# Reshaping a minibinder against a bacterial acylphosphatase

The target was an acylphosphatase from a Spirochaetota bacterium, and the sequence used may represent one domain of the protein.

Target sequence: MPGVRKHLIIRGRVQGVFYRVSFQERAFALDVTGWVKNNYEGSVEAVIEGSEGSIDKLIKWCYHGPRGASVTDVEVKSEEHTGSFNTLSIKHGGW

Starting minibinder, 74 residues: QNEEIIKRFLDFLGSFLEDAIDMLLPFLIKKLLSEGDEDDEDEDDEVAEIIIDAVERFIKFTARFFKEFIKAQQ

Here is the predicted structure of the unmutated complex.
């Protein structure tokens, strides 16, 4: 089965609560690659690739996040899988 | 390989420190501005929970990086 690519925008109290490090840890456990970053306006944005099952599990986790997070919305957009990532990176700065 | 593990660890450290500071800084500022008011029992419990959660994550994630790094040396 070819892999799946999703573009996520996660909204709520999701910055300053260890969301990105928890996301990276979970993604690594699921063999999901891509990147995650904080956006200036307060959301967390990610692009992820992996098996359909692993991606579904990670997205389900995103609705809850780590302790201290209050997730109000997870926007999910499917994209064409490219296989361009070899790990789950955390982006710093820039947008 | 080692370079990817190290990069993932540096990503972790940077993001961890940024979020730890963001979580704790408001409580520190509030305490300094209150000029040593006696502890607010509910707020002190909240700070303790933040610190415990941060320590748990640091230990867990660092241990996983250490195990992965050792495995990569084999």
């Amino acid at each position: 089965m070819p892999g799946v690519r999703k573009h996520l925008i996660i909204r709520g109290r999701v910055q300053g609560v260890f969301y990105r490090v928890s996301f990276q840890e979970r993604a690594f456990a699921l063999d999901v690659t891509g990147w995650v970053k904080n956006n200036y306006e307060g959301s967390v944005e990610a692009v992820i690739e992996g098996s359909e099952g692993s991606i579904d599990k990670l997205i389900k986790w995103c609705y809850h996040g780590p302790r201290g997070a209050s997730v109000t919305d997870v926007e999910v957009k499917s994209e064409e899988h490219t296989g361009s990532f070899n790990t789950l990176s955390i982006k710093h700065g820039g947008w | 390989q080692n370079e990817e593990i190290i990069k993932r660890f540096l990503d972790f450290l940077g993001s961890f420190l940024e979020d730890a500071i963001d979580m704790l800084l408001p409580f520190l500022i509030k305490k300094l501005l209150s000029e040593g008011d006696e502890d607010d029992e509910d707020e002190d419990d909240e700070v303790a929970e933040i610190i415990i959660d941060a320590v748990e994550r640091f230990i867990k994630f660092t241990a996983r990086f250490f195990k992965e790094f050792i495995k990569a040396q084999q």

The site included a target helix carrying Arg20, Val21, Glu25 and Phe28, loops bearing Phe18 and Arg67, and a strand containing Ile90. Two binder helices lay against it.

All structures and changes in binding described here were computed, and none was confirmed by measurement. Each design added a pair of substitutions to the best sequence so far, called the working design, so neither substitution could be judged alone.

## F12N and M23T

With F12N and M23T, predicted affinity fell sharply. The binder's Phe12 had rested on target Val21, and its Met23 on target Gly16 and Phe18. The variant could not be placed reliably, perhaps because smaller, more polar side chains covered this greasy surface poorly.

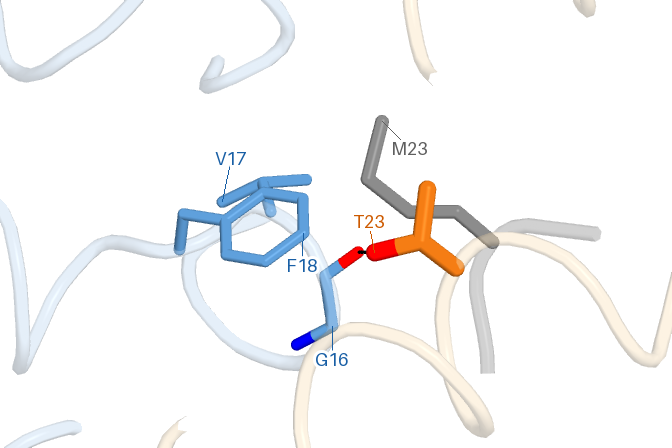
M23T near target Gly16, Val17 and Phe18, with the old side chain gray, the new one orange and target residues blue. Only one of the repeated predictions is pictured each time, with dashes for its possible hydrogen bonds; a bond that most other predictions lack is treated as absent in the text.

## K7H and S15I

The K7H and S15I variant was expected to bind more weakly than the working design. Binder Ser15 had hydrogen-bonded to target Arg20, whereas isoleucine lay against target Val21, Ile90 and His92 and may have crowded them. Binder position 7 lost only a glancing contact.

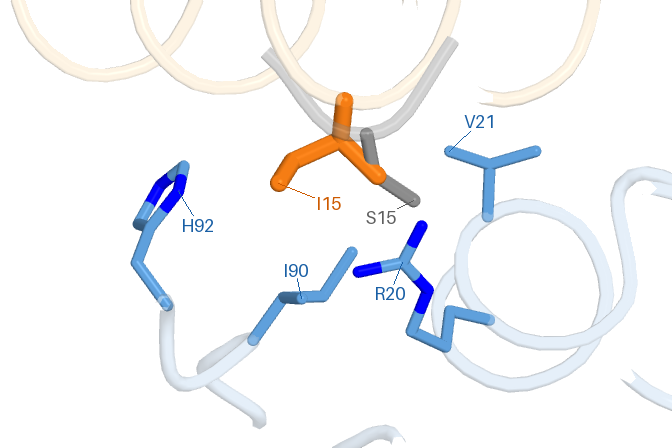
S15I among target Arg20, Val21, Ile90 and His92.

## D11F and D19E

Taking on D11F and D19E brought a large loss of predicted binding. Both binder aspartates had hydrogen-bonded to the target's backbone, Asp11 at Ile90 and Asp19 at Phe18, and Asp19 also formed a salt bridge with target Arg20. No dependable pose emerged. Phenylalanine's side chain cannot make such bonds, and glutamate may have reached too far.

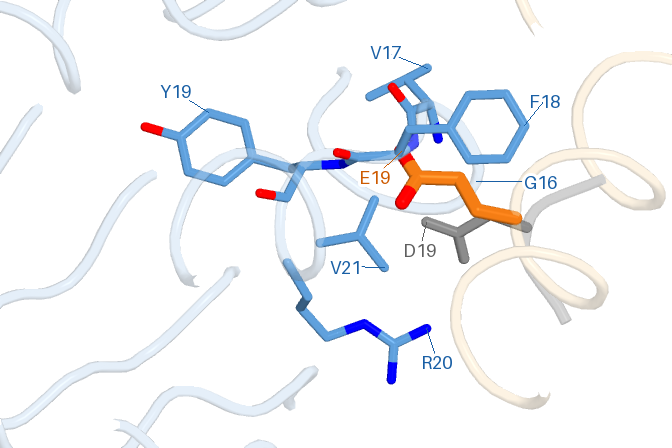
D19E laid onto the earlier design's pose, beside target Gly16 through Val21.

## E18M and D53N

The binder bearing E18M and D53N underperformed the working design in the predictions. Its Glu18 had paired with target Arg20, and its Asp53 with target Arg67. The neutral replacements gave up those salt bridges, leaving asparagine just grazing Arg67.

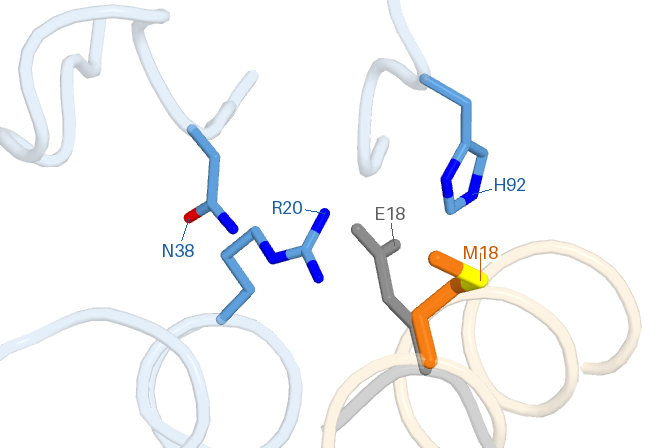
E18M near target Arg20, Asn38 and His92.

## K30R and R57A

Given K30R and R57A, the binder was predicted to bind about as before, and the pair was not kept. Binder position 30 had no steady contact either way. Its Arg57 had touched target Phe18 and Ser22 but sat near the target's positive Arg67, while alanine met target Glu25. Relief from repulsion may have offset the lost contacts.

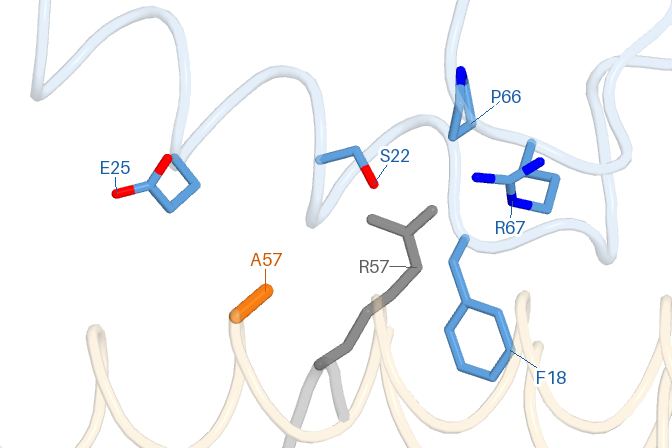
R57A with target Phe18, Ser22, Glu25 and Arg67.

## D22S and R57V

Once D22S and R57V were made, modelled binding improved. Binder Val57 nestled against target Val21, Ser22 and Glu25, and the binder's new Ser22 made firmer contact with target Gly16. Valine plausibly removed the charge conflict while filling more space than alanine. This became the working design.

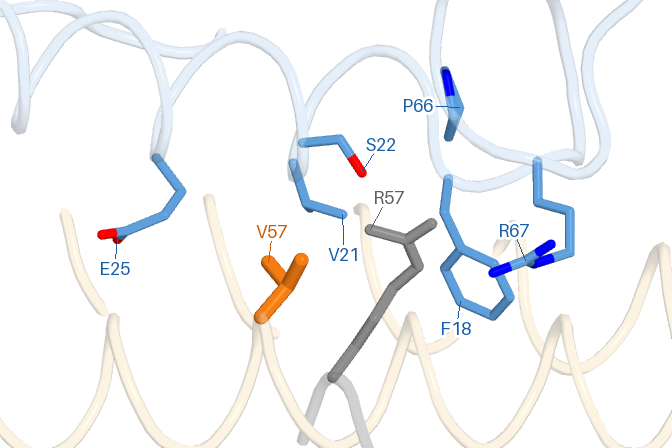
R57V with target Phe18, Val21, Ser22, Glu25 and Arg67.

## S15A and R64H

With S15A and R64H, predicted affinity increased, and both were carried forward. Binder Ala15 stayed against target Ile90 but lost serine's hydrogen bonds to target Arg20 and His92. Binder His64 remained on target Phe28 without arginine's salt bridge to target Glu25. These contacts did not explain the gain.

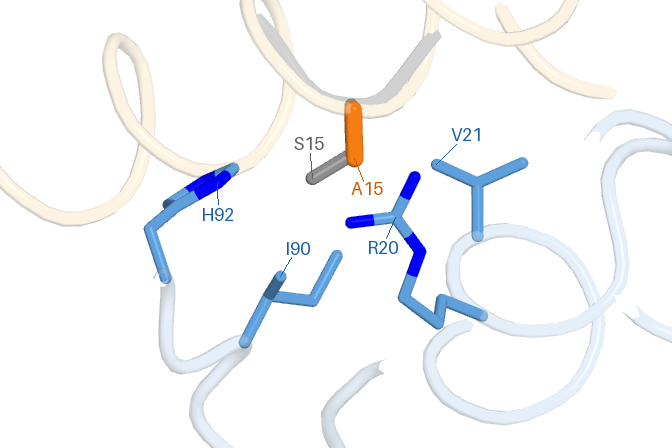
S15A among target Arg20, Val21, Ile90 and His92.

## D11W and K60H

The D11W and K60H variant showed weaker computed binding. Binder Trp11 preserved the backbone hydrogen bond to target His92 and reached target Lys91, while binder His60 added a hydrogen bond to target Glu25. Nothing in those added contacts accounted for the decline.

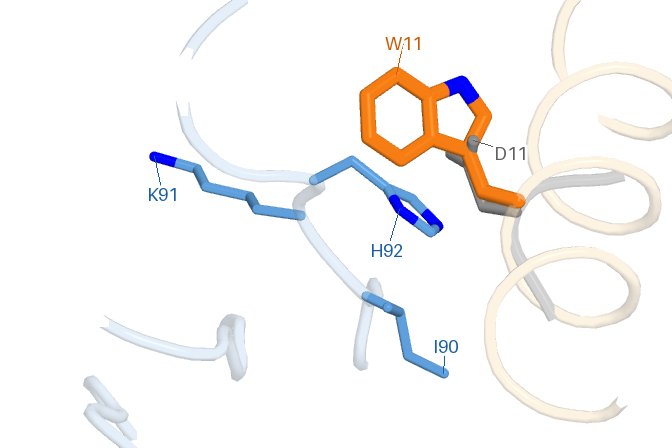
D11W beside target Ile90, Lys91 and His92.

## F12Y and K60P

Introducing F12Y and K60P resulted in a predicted loss of binding. Binder Tyr12 still touched target Val21 and added Ile90, and binder Pro60 still met target Glu25. Proline lacks the backbone hydrogen that a helix relies on, so it may have strained the second helix, though tyrosine's hydroxyl could also have been unwelcome.

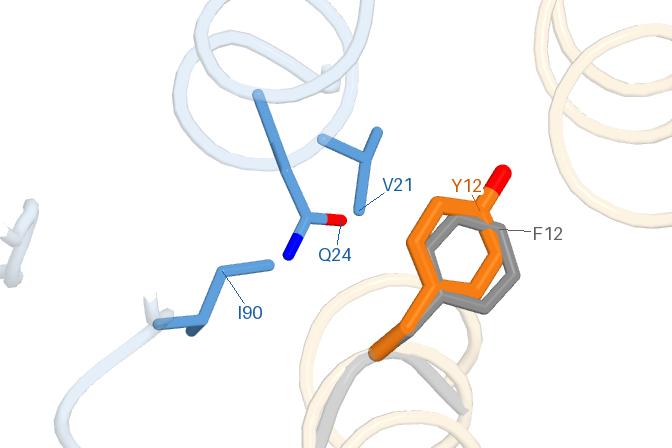
F12Y near target Val21, Gln24 and Ile90.

## D53Q and H64I

The binder carrying D53Q and H64I was predicted to fall short of the working design. Its Gln53 traded the salt bridge with target Arg67 for a hydrogen bond to that residue's backbone and contact with target Phe18. Binder position 64 switched from target Phe28 to Glu25. Losing either the charge pair or the aromatic contact could have mattered.

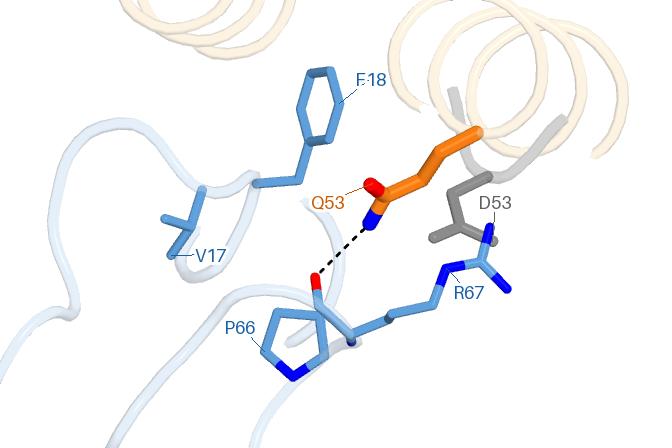
D53Q with target Val17, Phe18, Pro66 and Arg67.

## M23F and E49L

Given M23F and E49L, the binder was expected to bind better, and both were kept. Its Met23 had touched target Val17 and Phe18, whereas phenylalanine engaged only Phe18. Binder Leu49 leaned on target Arg67, which glutamate had merely brushed. Binder Phe16 and Ile50 also gained contacts with target Val21 and Phe18, respectively, suggesting a snugger hydrophobic cluster.

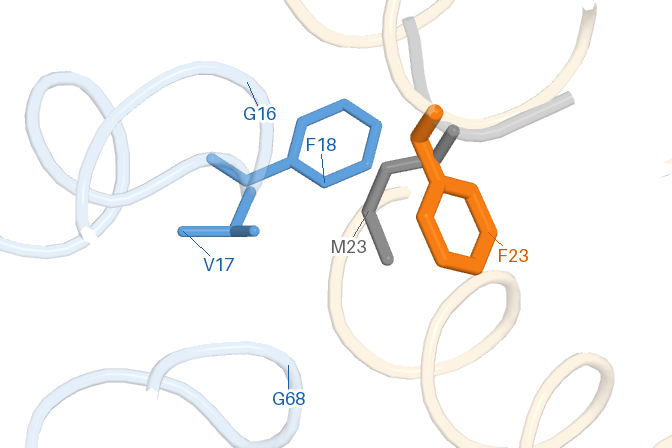
M23F near target Gly16, Val17, Phe18 and Gly68.

## I50Q and K60R

Making I50Q and K60R compromised modelled binding. Binder Gln50 stayed beside target Arg67 and Gly68 but lost isoleucine's contact with target Phe18. Binder Arg60 gained a salt bridge to target Glu25, which may not have repaid the cost of placing a polar amide by the hydrophobic cluster.

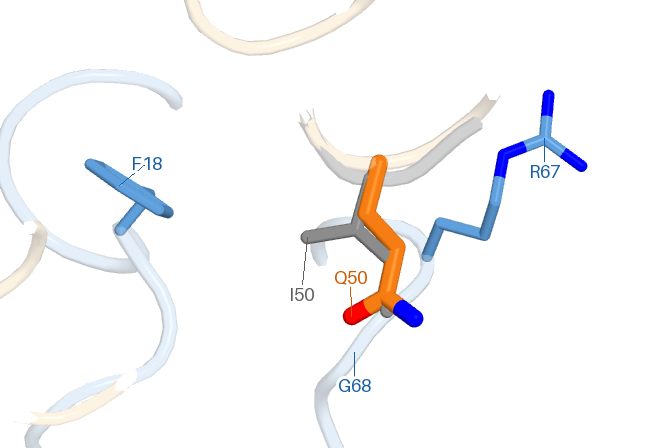
I50Q beside target Phe18, Arg67 and Gly68.

## E18R and I50A

With E18R and I50A, predicted affinity stayed roughly level, and the working design was unchanged. Binder Arg18 replaced a salt bridge to target Arg20 with a like charge, and binder Ala50 retained only target Arg67. New contacts elsewhere, including binder Phe23 with target Val17, may have compensated.

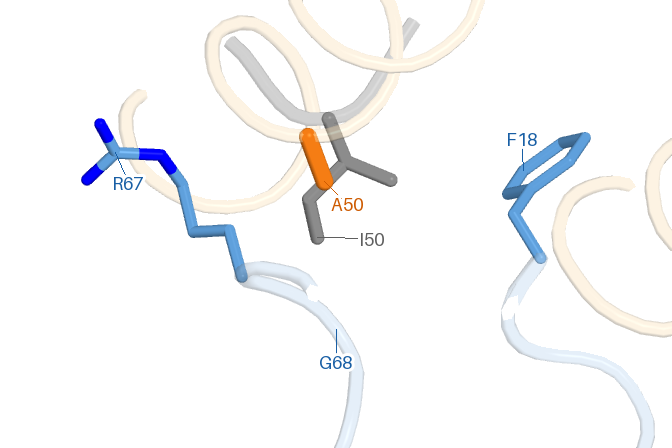
I50A beside target Phe18, Arg67 and Gly68.

## G14A and F23L

The G14A and F23L variant had computed binding on par with the working design and was not adopted. Binder Ala14, like glycine, only skimmed target His92. Binder Leu23 lightly touched target Gly16 and Phe18 where phenylalanine had pressed on Phe18, suggesting that the ring was not essential.

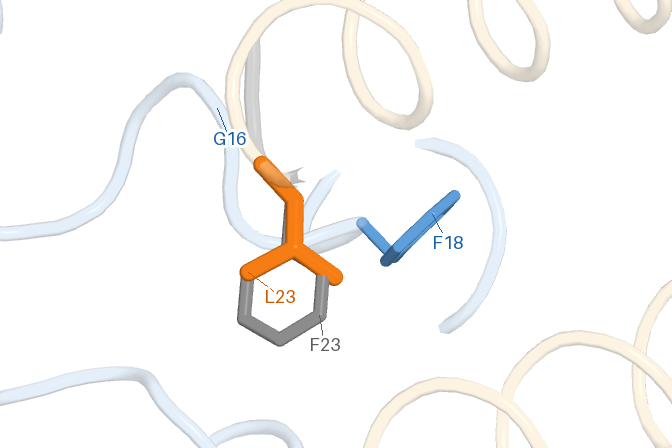
F23L near target Gly16 and Phe18.

## K7R and F23P

Taking on K7R and F23P produced a steep drop in predicted binding. Binder position 7 still had no steady partner, while Pro23 lost target Phe18 and scarcely reached target Gly16. The pose shifted, and binder Asp11 moved from target His92 to Ile90. Distortion of the first helix by proline was a plausible cause.

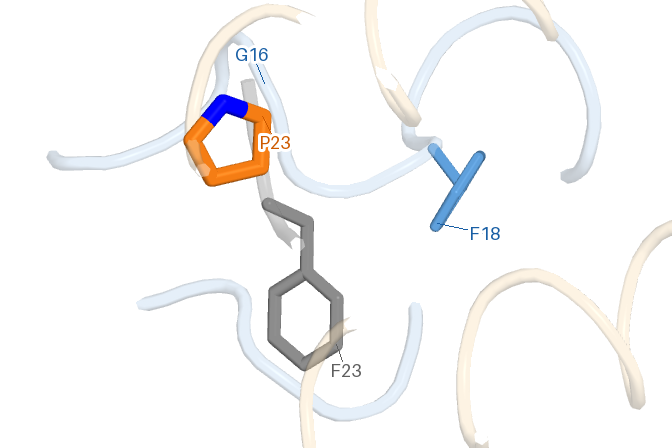
F23P near target Gly16 and Phe18.

## F23M and H64N

The binder bearing F23M and H64N trailed the working design in the predictions. Its restored Met23 touched target Val17 as well as Phe18, but Asn64 left target Phe28 and only grazed Glu25. Losing histidine's ring against Phe28 may have contributed, as may the lost contact between binder Glu46 and target Arg67.

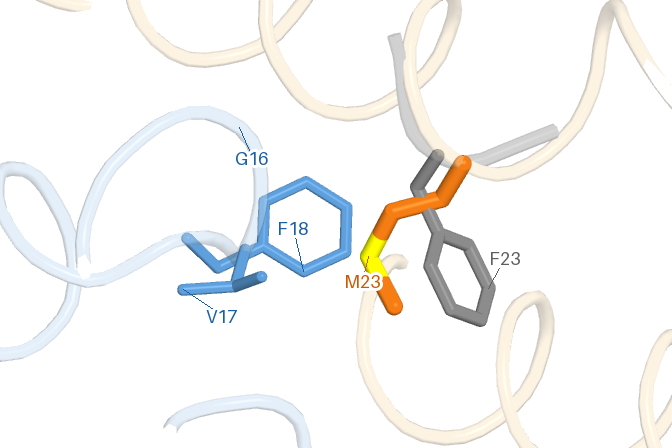
F23M near target Gly16, Val17 and Phe18.

## D11I and A15M

Given D11I and A15M, the binder was expected to bind far worse. Its Ile11 lost the backbone hydrogen bond to target His92. Binder Met15 reached target Arg20 and Val21 in addition to Ile90, and its bulk may have wedged the helix away from the surface.

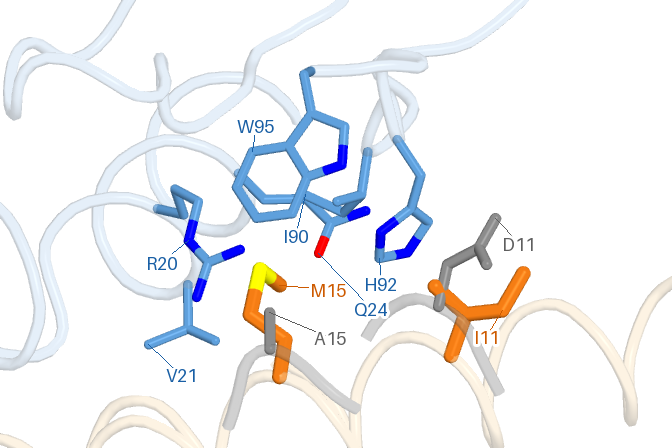
A15M and D11I with target Arg20, Val21, Ile90 and His92.

## K7P and D11P

When K7P and D11P were made, modelled binding was severely compromised. Binder position 7 remained without a steady contact. Binder Pro11 kept the backbone hydrogen bond to target His92 but rested on target Ile90 instead. Such modest contact changes pointed to helix disruption as the likelier explanation.

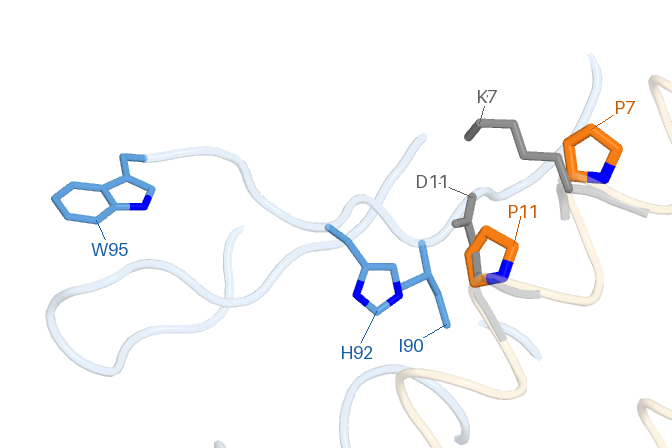
D11P and K7P with target Ile90, His92 and Trp95.

## G14I and F61L

With G14I and F61L, predicted affinity rose, and both were retained. Binder Ile14 settled against target His92, which glycine had hardly reached. Binder Leu61 kept phenylalanine's contacts with target Gln24 and Phe28 and added Val21 and Glu25, while binder Phe65 joined in on Phe28. Better surface fit at either position could explain the gain.

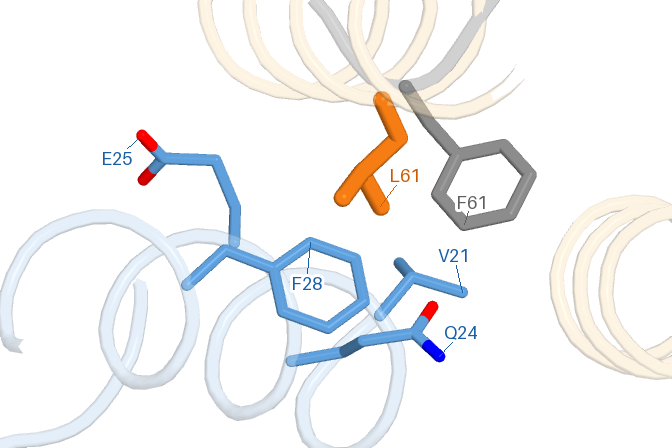
F61L against target Val21, Gln24, Glu25 and Phe28.

## The resulting binder

The best design combined G14I, S15A, D22S, M23F, E49L, R57V, F61L and R64H. It was predicted to bind far better than the starting minibinder, with a confidently modelled interface.

Final sequence: QNEEIIKRFLDFLIAFLEDAISFLLPFLIKKLLSEGDEDDEDEDDEVALIIIDAVEVFIKLTAHFFKEFIKAQQ

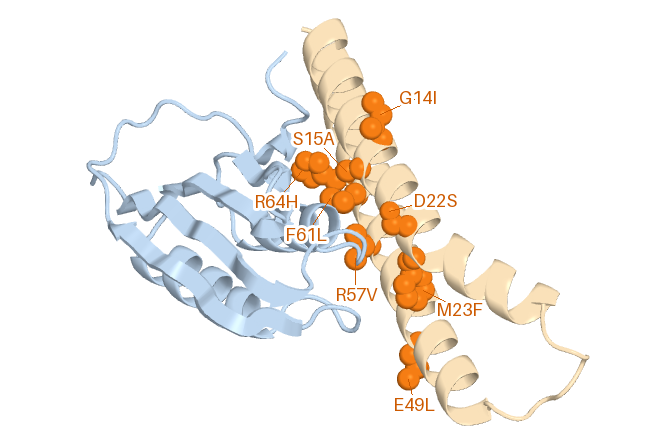
The final complex, with the target pale blue, the binder pale orange and side chains that differ from the start shown as orange spheres.

## What this target wants from a binder

The predictions favored hydrophobic cover for target Phe18 and Val21, supplied by binder Phe12, Phe16, Ala20, Phe23, Ile50, Ala54 and Val57. Leucine at 23 and alanine at 50 were tolerated in their pairs. Further along, binder Leu61, His64 and Phe65 gathered around target Phe28. On the first helix, the preferred design set a small Ala15 against target Ile90 and a larger Ile14 against target His92.

Among the binder's polar residues, the predictions favored keeping Asp11 by target His92, Asp19 by target Arg20 and the Phe18 backbone, and Asp53 by target Arg67, with binder Leu49 alongside. The salt bridge from binder Glu18 appeared more dispensable.

They argued against prolines in either helix, bulk at 15, more polar replacements for Phe12, glutamine at 50, replacing Lys60, and side chains at 64 that abandoned target Phe28. Because the substitutions came in pairs, each of these preferences remains an inference.